Designing a nanobody against a polyketide cyclase

The target, a polyketide cyclase from Planotetraspora or possibly one domain of it, has the sequence: MSSPSLPEPVAAYLRAKRAHDSEGLVGTLTEDAVIIDDGNRHQGADAIRAWNDEASKKVRATYDVKEVKEAGGRTLVSVEVGGDFPGSPVVLGFEFTVDGDKISALTIAP

The starting nanobody has the sequence: EVQLVESGGGLVQAGGSLRLSCVASGIIIENDVMAWYRQPPGNERDWVATIGFFIKAYADSVKGRFTVSRDNAKNTLYLQMNSLEPEDTATYYCWDNDNKIWGQGTLVTVSS

Predicted structure:
Amino acid sequence: MSSPSLPEPVAAYLRAKRAHDSEGLVGTLTEDAVIIDDGNRHQGADAIRAWNDEASKKVRATYDVKEVKEAGGRTLVSVEVGGDFPGSPVVLGFEFTVDGDKISALTIAP
Amino acid sequence: EVQLVESGGGLVQAGGSLRLSCVASGIIIENDVMAWYRQPPGNERDWVATIGFFIKAYADSVKGRFTVSRDNAKNTLYLQMNSLEPEDTATYYCWDNDNKIWGQGTLVTVSS
Repeated sequence: MSSPSLPEPVAAYLRAKRAHDSEGLVGTLTEDAVIIDDGNRHQGADAIRAWNDEASKKVRATYDVKEVKEAGGRTLVSVEVGGDFPGSPVVLGFEFTVDGDKISALTIAP
Repeated sequence: EVQLVESGGGLVQAGGSLRLSCVASGIIIENDVMAWYRQPPGNERDWVATIGFFIKAYADSVKGRFTVSRDNAKNTLYLQMNSLEPEDTATYYCWDNDNKIWGQGTLVTVSS
């Protein structure tokens, strides 16, 4: 049985996400980090903070890591997301690119 | 005053495709959690797909065949339906989870 073993910036990101802590979340990212949520692009600290604040206000989701894989220099995390939305809970793919001690890119998709 | 209006339904052969649209007026849906539901004849309304922020989710029965999306410039939610099956026959409804508003519905009939 594999336990989730996450690179530290990814673990920190998910802790901040679960806590709805947008400042902590942005602290895990490089200055020009890009988050893509199904084609919607959010780049840089201000855009990502605003996006996360609004999502937390509207959904207040929970995040439960189900699986972690390393592939091609990326960290792929399967996360069960629960919250006030139709179809909850849902498992989503979080694909992180880590640059040093920070995340430079994240793509979230079904 | 606030409305969600679906369109794009119709009769299609099995294996075919349709794209449904849901146009919002009186509200801006850009930052809303939006969903598609469907009601097969004689049955309850079932969840189909959800889109909002980082969330994009699908019912197991439509995964890989249906895609939810939106065009914020047009204040419109879409459902692209590919590889349609007779079991997809239903009235499809748009739902705004933030405002708790249903659309009127658009009928999709998939024939063998």

The site combines target helix residues W51, E54, A55 and K58, strand residues D37, V81 and V90 to L92, and loop residues D38, V59, D84 to G87 and P110. Numbering runs sequentially along each chain, with no antibody scheme. Every structure here is modelled, and every statement about binding is a prediction from a modelled interface, not a measurement.

At the start, the binder's CDR2 lays F53 against the target helix, tucks F54 among target W51, Y63, L92 and I108, and pairs K56 with target D38. Binder D32 in CDR1 and D98 in CDR3 form salt bridges with target K58, while framework residues Y37 and W47 rest on target P86. Mutations are always in the binder. Each variant is made from and compared with the incumbent, the best design so far.

Against the starting design, the V33F and N97M variant wins on predicted affinity. Binder V33 in CDR1 only grazes the target, whereas F33 lies against target K58, V59 and F85. In CDR3, M97 trades a hydrogen bond to the backbone of target D84 for contact with target F85. Both mutations bring more nonpolar surface to a largely nonpolar patch, which may explain the gain, and both are carried forward.

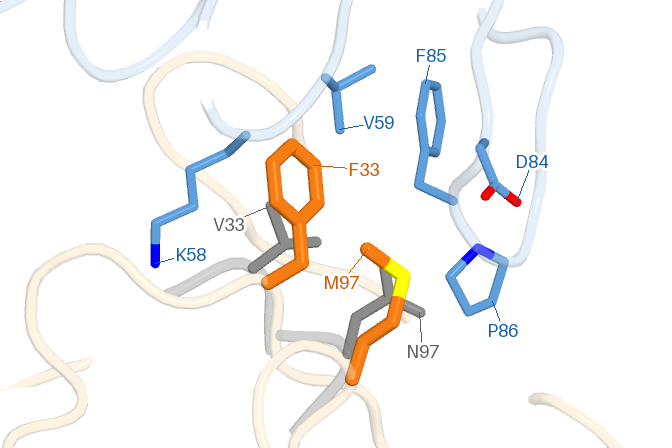
V33F and N97M beside target K58, V59, D84, F85 and P86, with old side chains gray, new ones orange and target residues blue. These views use one predicted model apiece and draw its polar contacts as dashes; only those that persist from model to model count as bonds in the text.

Owing to F33V and K56T, the modelled complex weakens. Valine again falls short of the patch that binder F33 covers. Binder T56 replaces the salt bridge to target D38 with a hydrogen bond and no longer reaches target P110. Either change could be costly, and the incumbent stays.

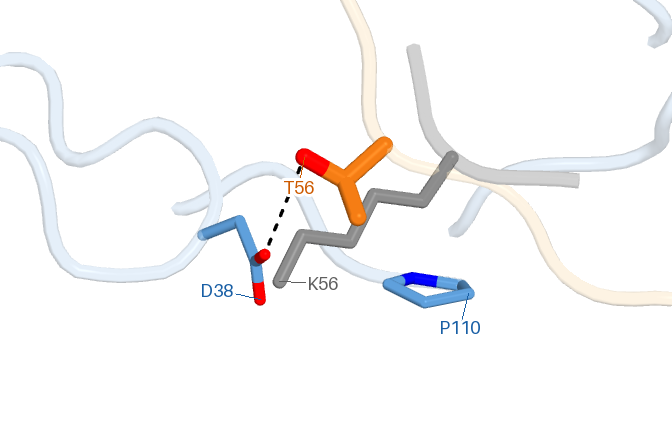
K56T beside target D38 and P110.

The A35S and D98V variant is predicted to bind the target less avidly than the incumbent. At binder position 35, serine and alanine alike only brush target P86. The visible change is at binder 98, where valine cannot form a salt bridge and hardly meets target K58, though the pairing leaves its share of the loss uncertain.

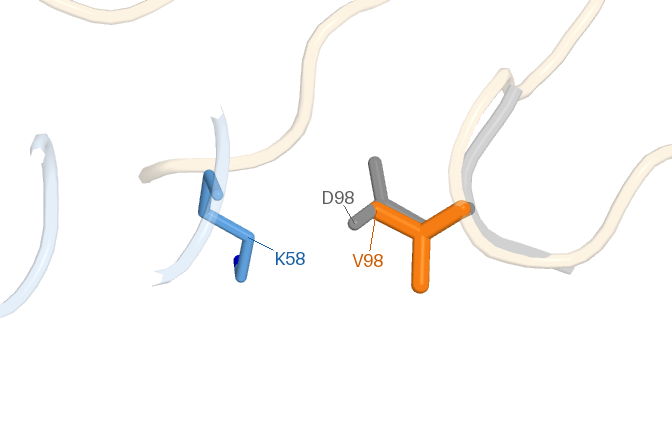
D98V beside target K58.

Against the incumbent, the F54Y and Y58P variant loses on predicted affinity. Binder Y54 keeps the phenylalanine's packing and adds hydrogen bonds to target Y63 and D37, while binder P58 gives up only a glancing contact with target P110. These contacts do not explain the loss. Burying a hydroxyl or putting proline into a strand might carry a hidden cost.

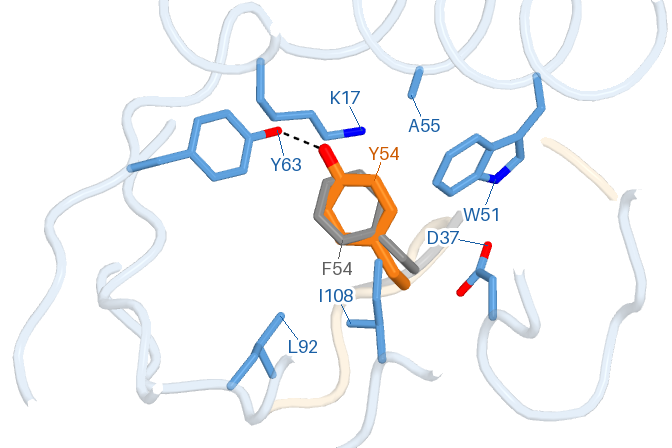
F54Y among target K17, D37, W51, Y63, L92 and I108.

Owing to F53W and F54N, the modelled complex weakens sharply. Binder W53 stays on the helix, meeting target W51 in place of target K58. Binder N54 touches only target D37, abandoning the pocket lined by target W51, Y63, L92 and I108. Losing that packing with little in return is a plausible cause.

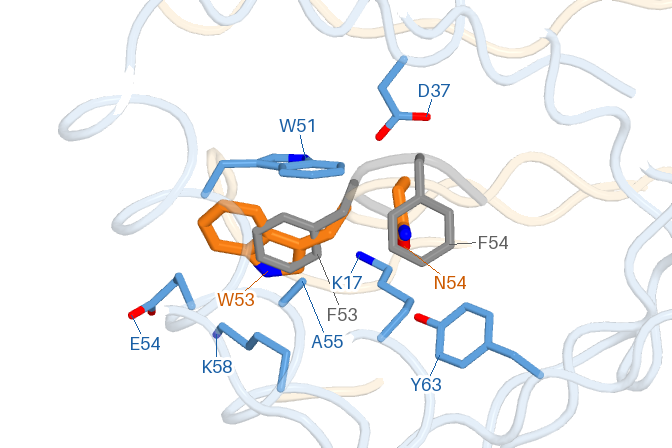
F53W and F54N near target D37, W51, E54, A55, K58 and Y63.

The F53L and F54A variant is predicted to bind less avidly than the incumbent. Binder L53 keeps only target A55 of its helix partners. Binder A54 makes a backbone hydrogen bond to target D37 and touches target I108, but cannot fill the pocket. Shrinking both rings probably leaves too little surface in contact.

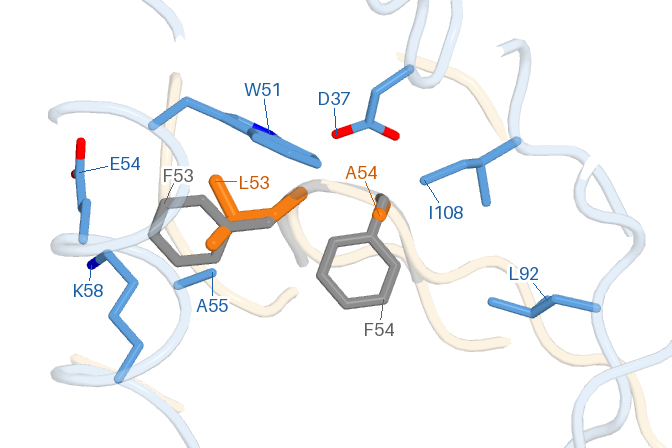
F53L and F54A near target D37, W51, E54, A55, K58, L92 and I108.

Against the incumbent, the F54P and K56T variant wins on predicted affinity. Binder P54 leaves the pocket and settles against target A55, K58 and V59, while binder T56 hydrogen bonds to target D38. Elsewhere, binder F33 and A35 gain target P86 and binder W47 gains target V90, although binder D32 loses its salt bridge. Proline restricts the backbone and may shape CDR2 so that other residues sit more closely. K56T has already appeared in a losing pair, so context seems to matter. Both mutations enter the incumbent.

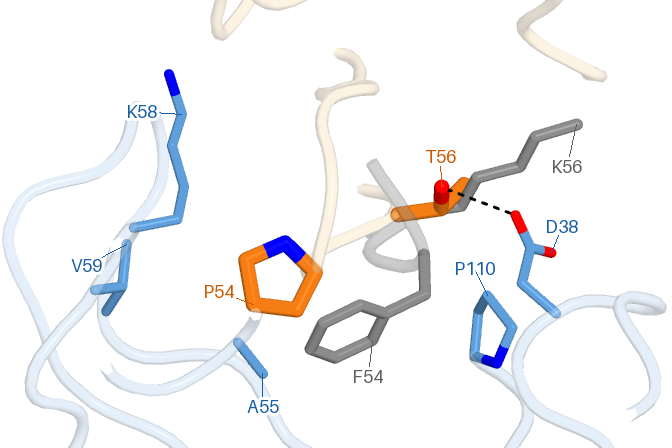
F54P and K56T near target D38, A55, K58, V59 and P110, with the old binder laid onto the new pose.

Owing to N31M and T56S, the modelled complex weakens greatly. Binder M31 loses the backbone hydrogen bond that N31 makes to target K58, and binder S56 scarcely reaches target D38. The pose shifts, taking binder F33 off target F85 and P86 and bringing binder D32 near the like charge of target E54. The two lost contacts may help hold the binder in register.

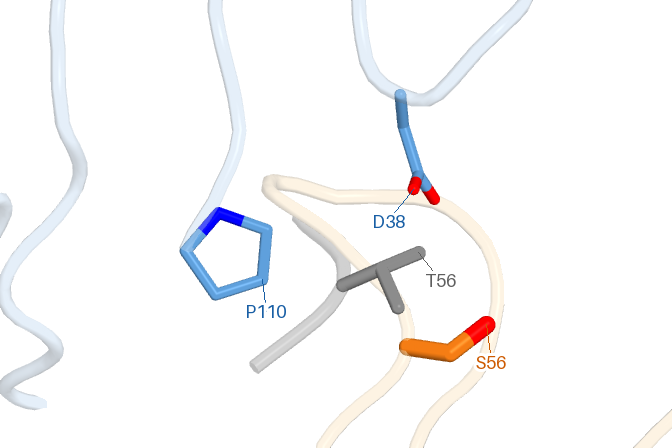
T56S beside target D38 and P110.

The D32S and T56S variant is expected to bind far less avidly than the incumbent. Neither residue at binder 32 makes steady contact. Binder S56 keeps the hydrogen bond to target D38 but loses threonine's packing there. The missing methyl group may matter, as may an indirect role for binder D32, but so small a change in contacts hardly explains so large a drop.

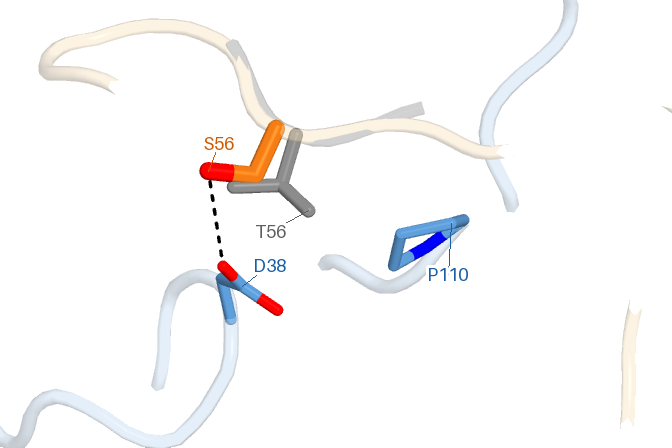
T56S with target D38 and P110.

Against the incumbent, the P54S and T56L variant loses on predicted affinity. Binder S54 leaves the helix for target D37 and I108. Binder L56 touches target D38 and P110 but has no hydroxyl to offer the carboxylate. The contacts with target P86 and V90 that arrived with P54 and T56 disappear, suggesting that these positions influence how the whole binder sits.

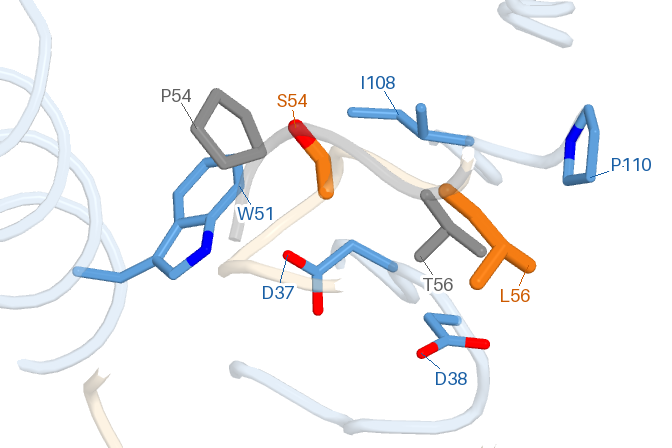
P54S and T56L near target D37, D38, W51, I108 and P110, with the old binder laid onto the new pose.

Owing to T56I and D98N, the modelled complex weakens markedly. Isoleucine is branched like threonine, and binder I56 still touches target D38, but it cannot hydrogen bond there. Binder N98 trades the salt bridge with target K58 for a hydrogen bond to that residue's backbone. Binder N31 also loses its bond to target K58. Branching alone seems not to suffice at 56, though the mutations cannot be separated.

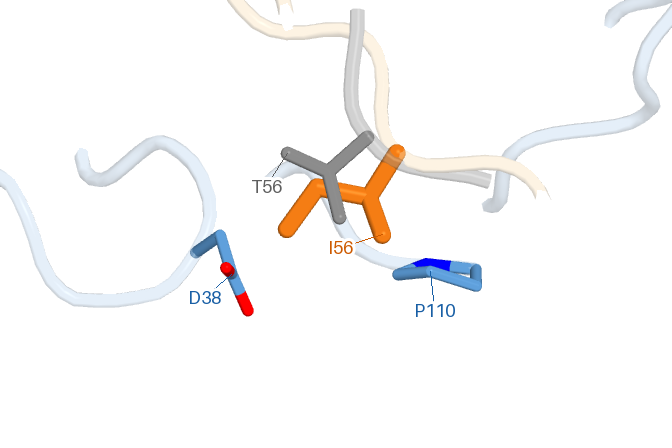
T56I beside target D38 and P110.

The P54F and D98S variant is predicted to bind less avidly than the incumbent. Binder F54 returns to its pocket, and binder S98 makes a hydrogen bond to target K58 in place of the salt bridge. Meanwhile binder F33 and A35 lose target P86, and binder W47 loses target V90. Filling the pocket may come at the expense of fit elsewhere.

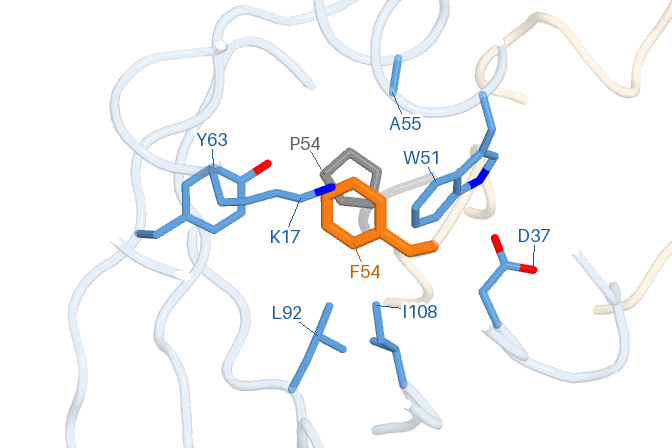
P54F among target K17, D37, W51, Y63, L92 and I108, with the old binder laid onto the new pose.

Against the incumbent, the F53M and I55M variant loses heavily on predicted affinity. Binder M53 retains target W51, E54 and A55, and binder M55 extends beyond target F85 to target V81 and L92. The local contacts therefore give no reason for the drop. Flexible methionines may hold CDR2 less well than a ring and a branched side chain, and binder P54 does slip off target A55.

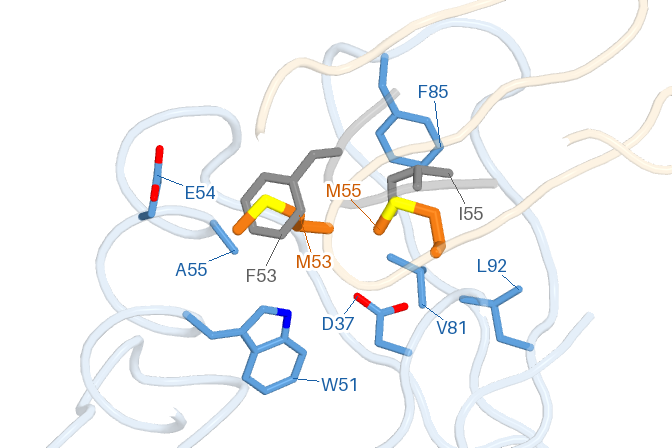
F53M and I55M near target W51, E54, A55, V81, F85 and L92.

Owing to M97D and D98G, the modelled complex strengthens. Binder M97 lies against target D84, F85 and P86, whereas D97 keeps only P86 and sits near the like charge of target D84. Binder G98 gives up the salt bridge with target K58 and makes no steady contact. The contacts do not account for the gain, though glycine might let CDR3 adopt an easier conformation. Both mutations are carried forward, so that salt bridge appears dispensable in this setting.

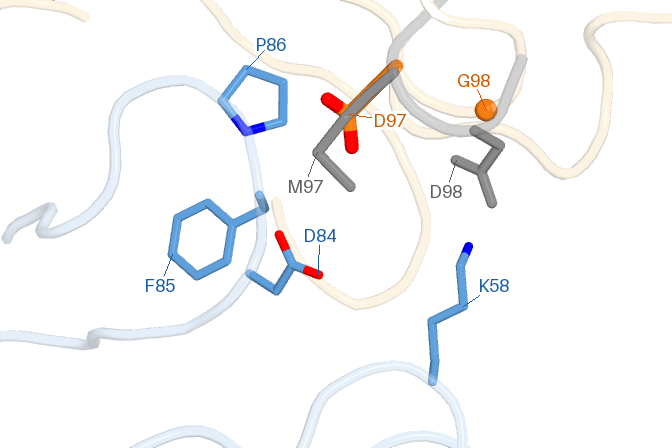
M97D and D98G near target K58, D84, F85 and P86.

The F53H and T56R variant is expected to bind much less avidly than the incumbent. Binder H53 gains a hydrogen bond to target D37 but loses target E54 and the backbone bond to target K58. Binder R56 forms a salt bridge with target D38 and reaches target P110. The pose shifts, and contacts with target P86 and V90 are lost. Attractive polar pairings apparently fail to repay the disturbed fit.

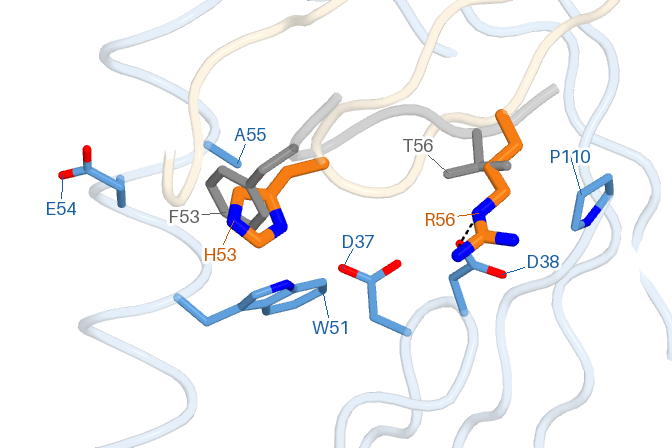
F53H and T56R near target D37, D38, W51, E54, A55 and P110.

Against the incumbent, the P54D and D97S variant loses by a wide margin on predicted affinity. Binder D54 enters the pocket, forming a salt bridge with target K17 and a hydrogen bond with target Y63. Binder S97 escapes the like charge but loses target P86, as do binder F33 and A35 when the pose shifts. Stripping water from a carboxylate among nonpolar residues may cost more than the new bonds return.

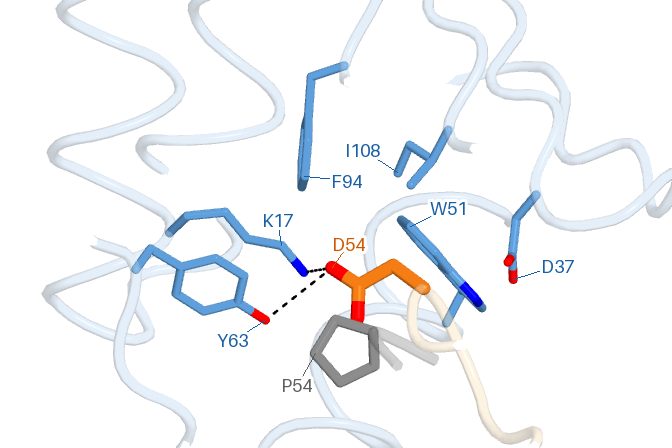
P54D near target K17, D37, W51, Y63 and I108, with the old binder laid onto the new pose.

Owing to N31K and P54S, the modelled complex weakens substantially. Binder K31 preserves the backbone hydrogen bond to target K58, though it brings another positive charge near that lysine. Binder S54 hydrogen bonds to target D37 and W51 and gives up proline's packing on target A55, K58 and V59, while binder F53 loses target W51. Again, new polar bonds seem a poor exchange for that packing.

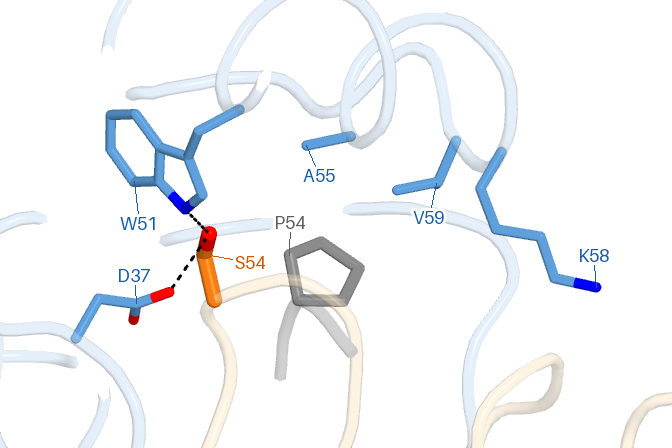
P54S near target D37, W51, A55, K58 and V59.

The F33W and T56M variant is predicted to bind less avidly than the incumbent. Binder W33 keeps the phenylalanine's partners and adds target V59. Binder M56 touches target D38 without a hydrogen bond. That missing bond is the more visible cost, so tryptophan at 33 remains an open question.

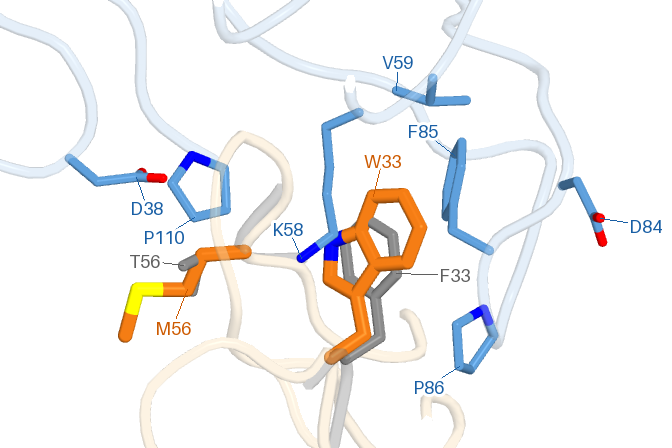
F33W and T56M near target D38, K58, V59, F85, P86 and P110.

Against the incumbent, the F33S and F53L variant loses considerably on predicted affinity. Binder S33 makes no steady contact where phenylalanine spans target K58, F85 and P86. Binder L53 stays on the helix but loses target W51 and the backbone bond to target K58, and binder T56 loses its bond to target D38. Removing both rings probably loosens the interface well beyond their own positions.

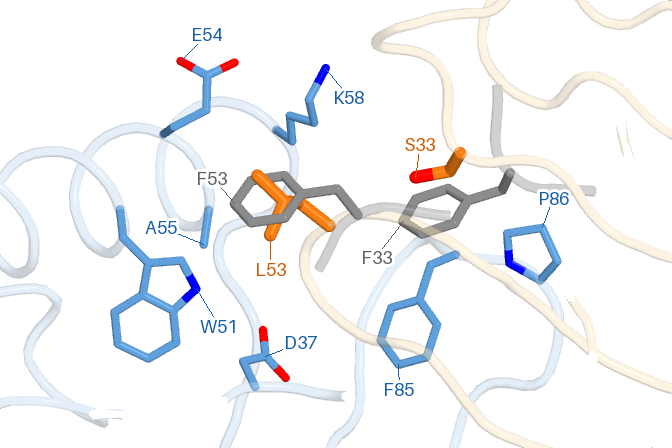
F33S and F53L near target W51, E54, A55, K58, F85 and P86.

The best design overall is thus the M97D and D98G variant, which differs from the start by V33F, F54P, K56T, N97D and D98G. It has a confidently modelled interface and is predicted to bind far better than the starting nanobody.

Its sequence is: EVQLVESGGGLVQAGGSLRLSCVASGIIIENDFMAWYRQPPGNERDWVATIGFPITAYADSVKGRFTVSRDNAKNTLYLQMNSLEPEDTATYYCWDDGNKIWGQGTLVTVSS

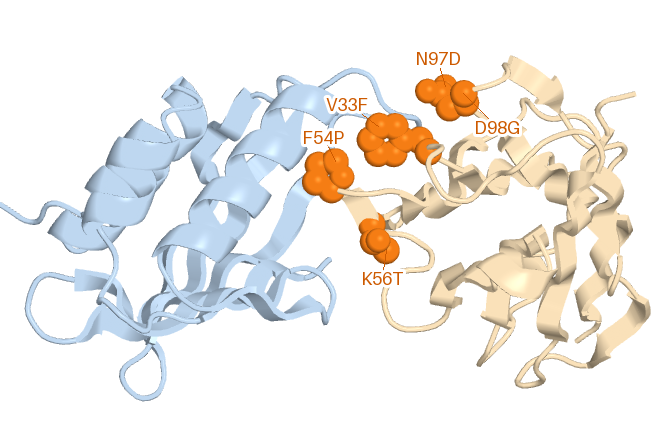
The whole final complex, with the target pale blue, the binder pale orange and the side chains that differ from the start as orange spheres.

What does this target want? Because the mutations come in pairs, each preference is an inference. The predictions favor an aromatic ring at binder 33 spanning target K58, F85 and P86, and phenylalanine at binder 53 against target W51, E54 and A55. They favor proline at binder 54, resting on the helix, together with threonine at binder 56, which both packs against target D38 and hydrogen bonds to it. Around these, the preferred model keeps binder N31 bonded through the backbone to target K58, binder I55 on target F85, and binder W47 on target P86, G87 and V90, with binder A35, Y37, T50 and W95 also gathered around target P86. In CDR3, binder D97 with G98 is favored as a pair, for reasons the contacts leave unclear.

The predictions argue against small side chains at binder 33, replacing the ring at 53, polar residues at 54, and exchanging threonine at 56 for serine or a larger residue once proline is in place. Above all, they discourage chasing a new salt bridge or hydrogen bond at the expense of close packing on the target's helix and around its F85, P86 and V90.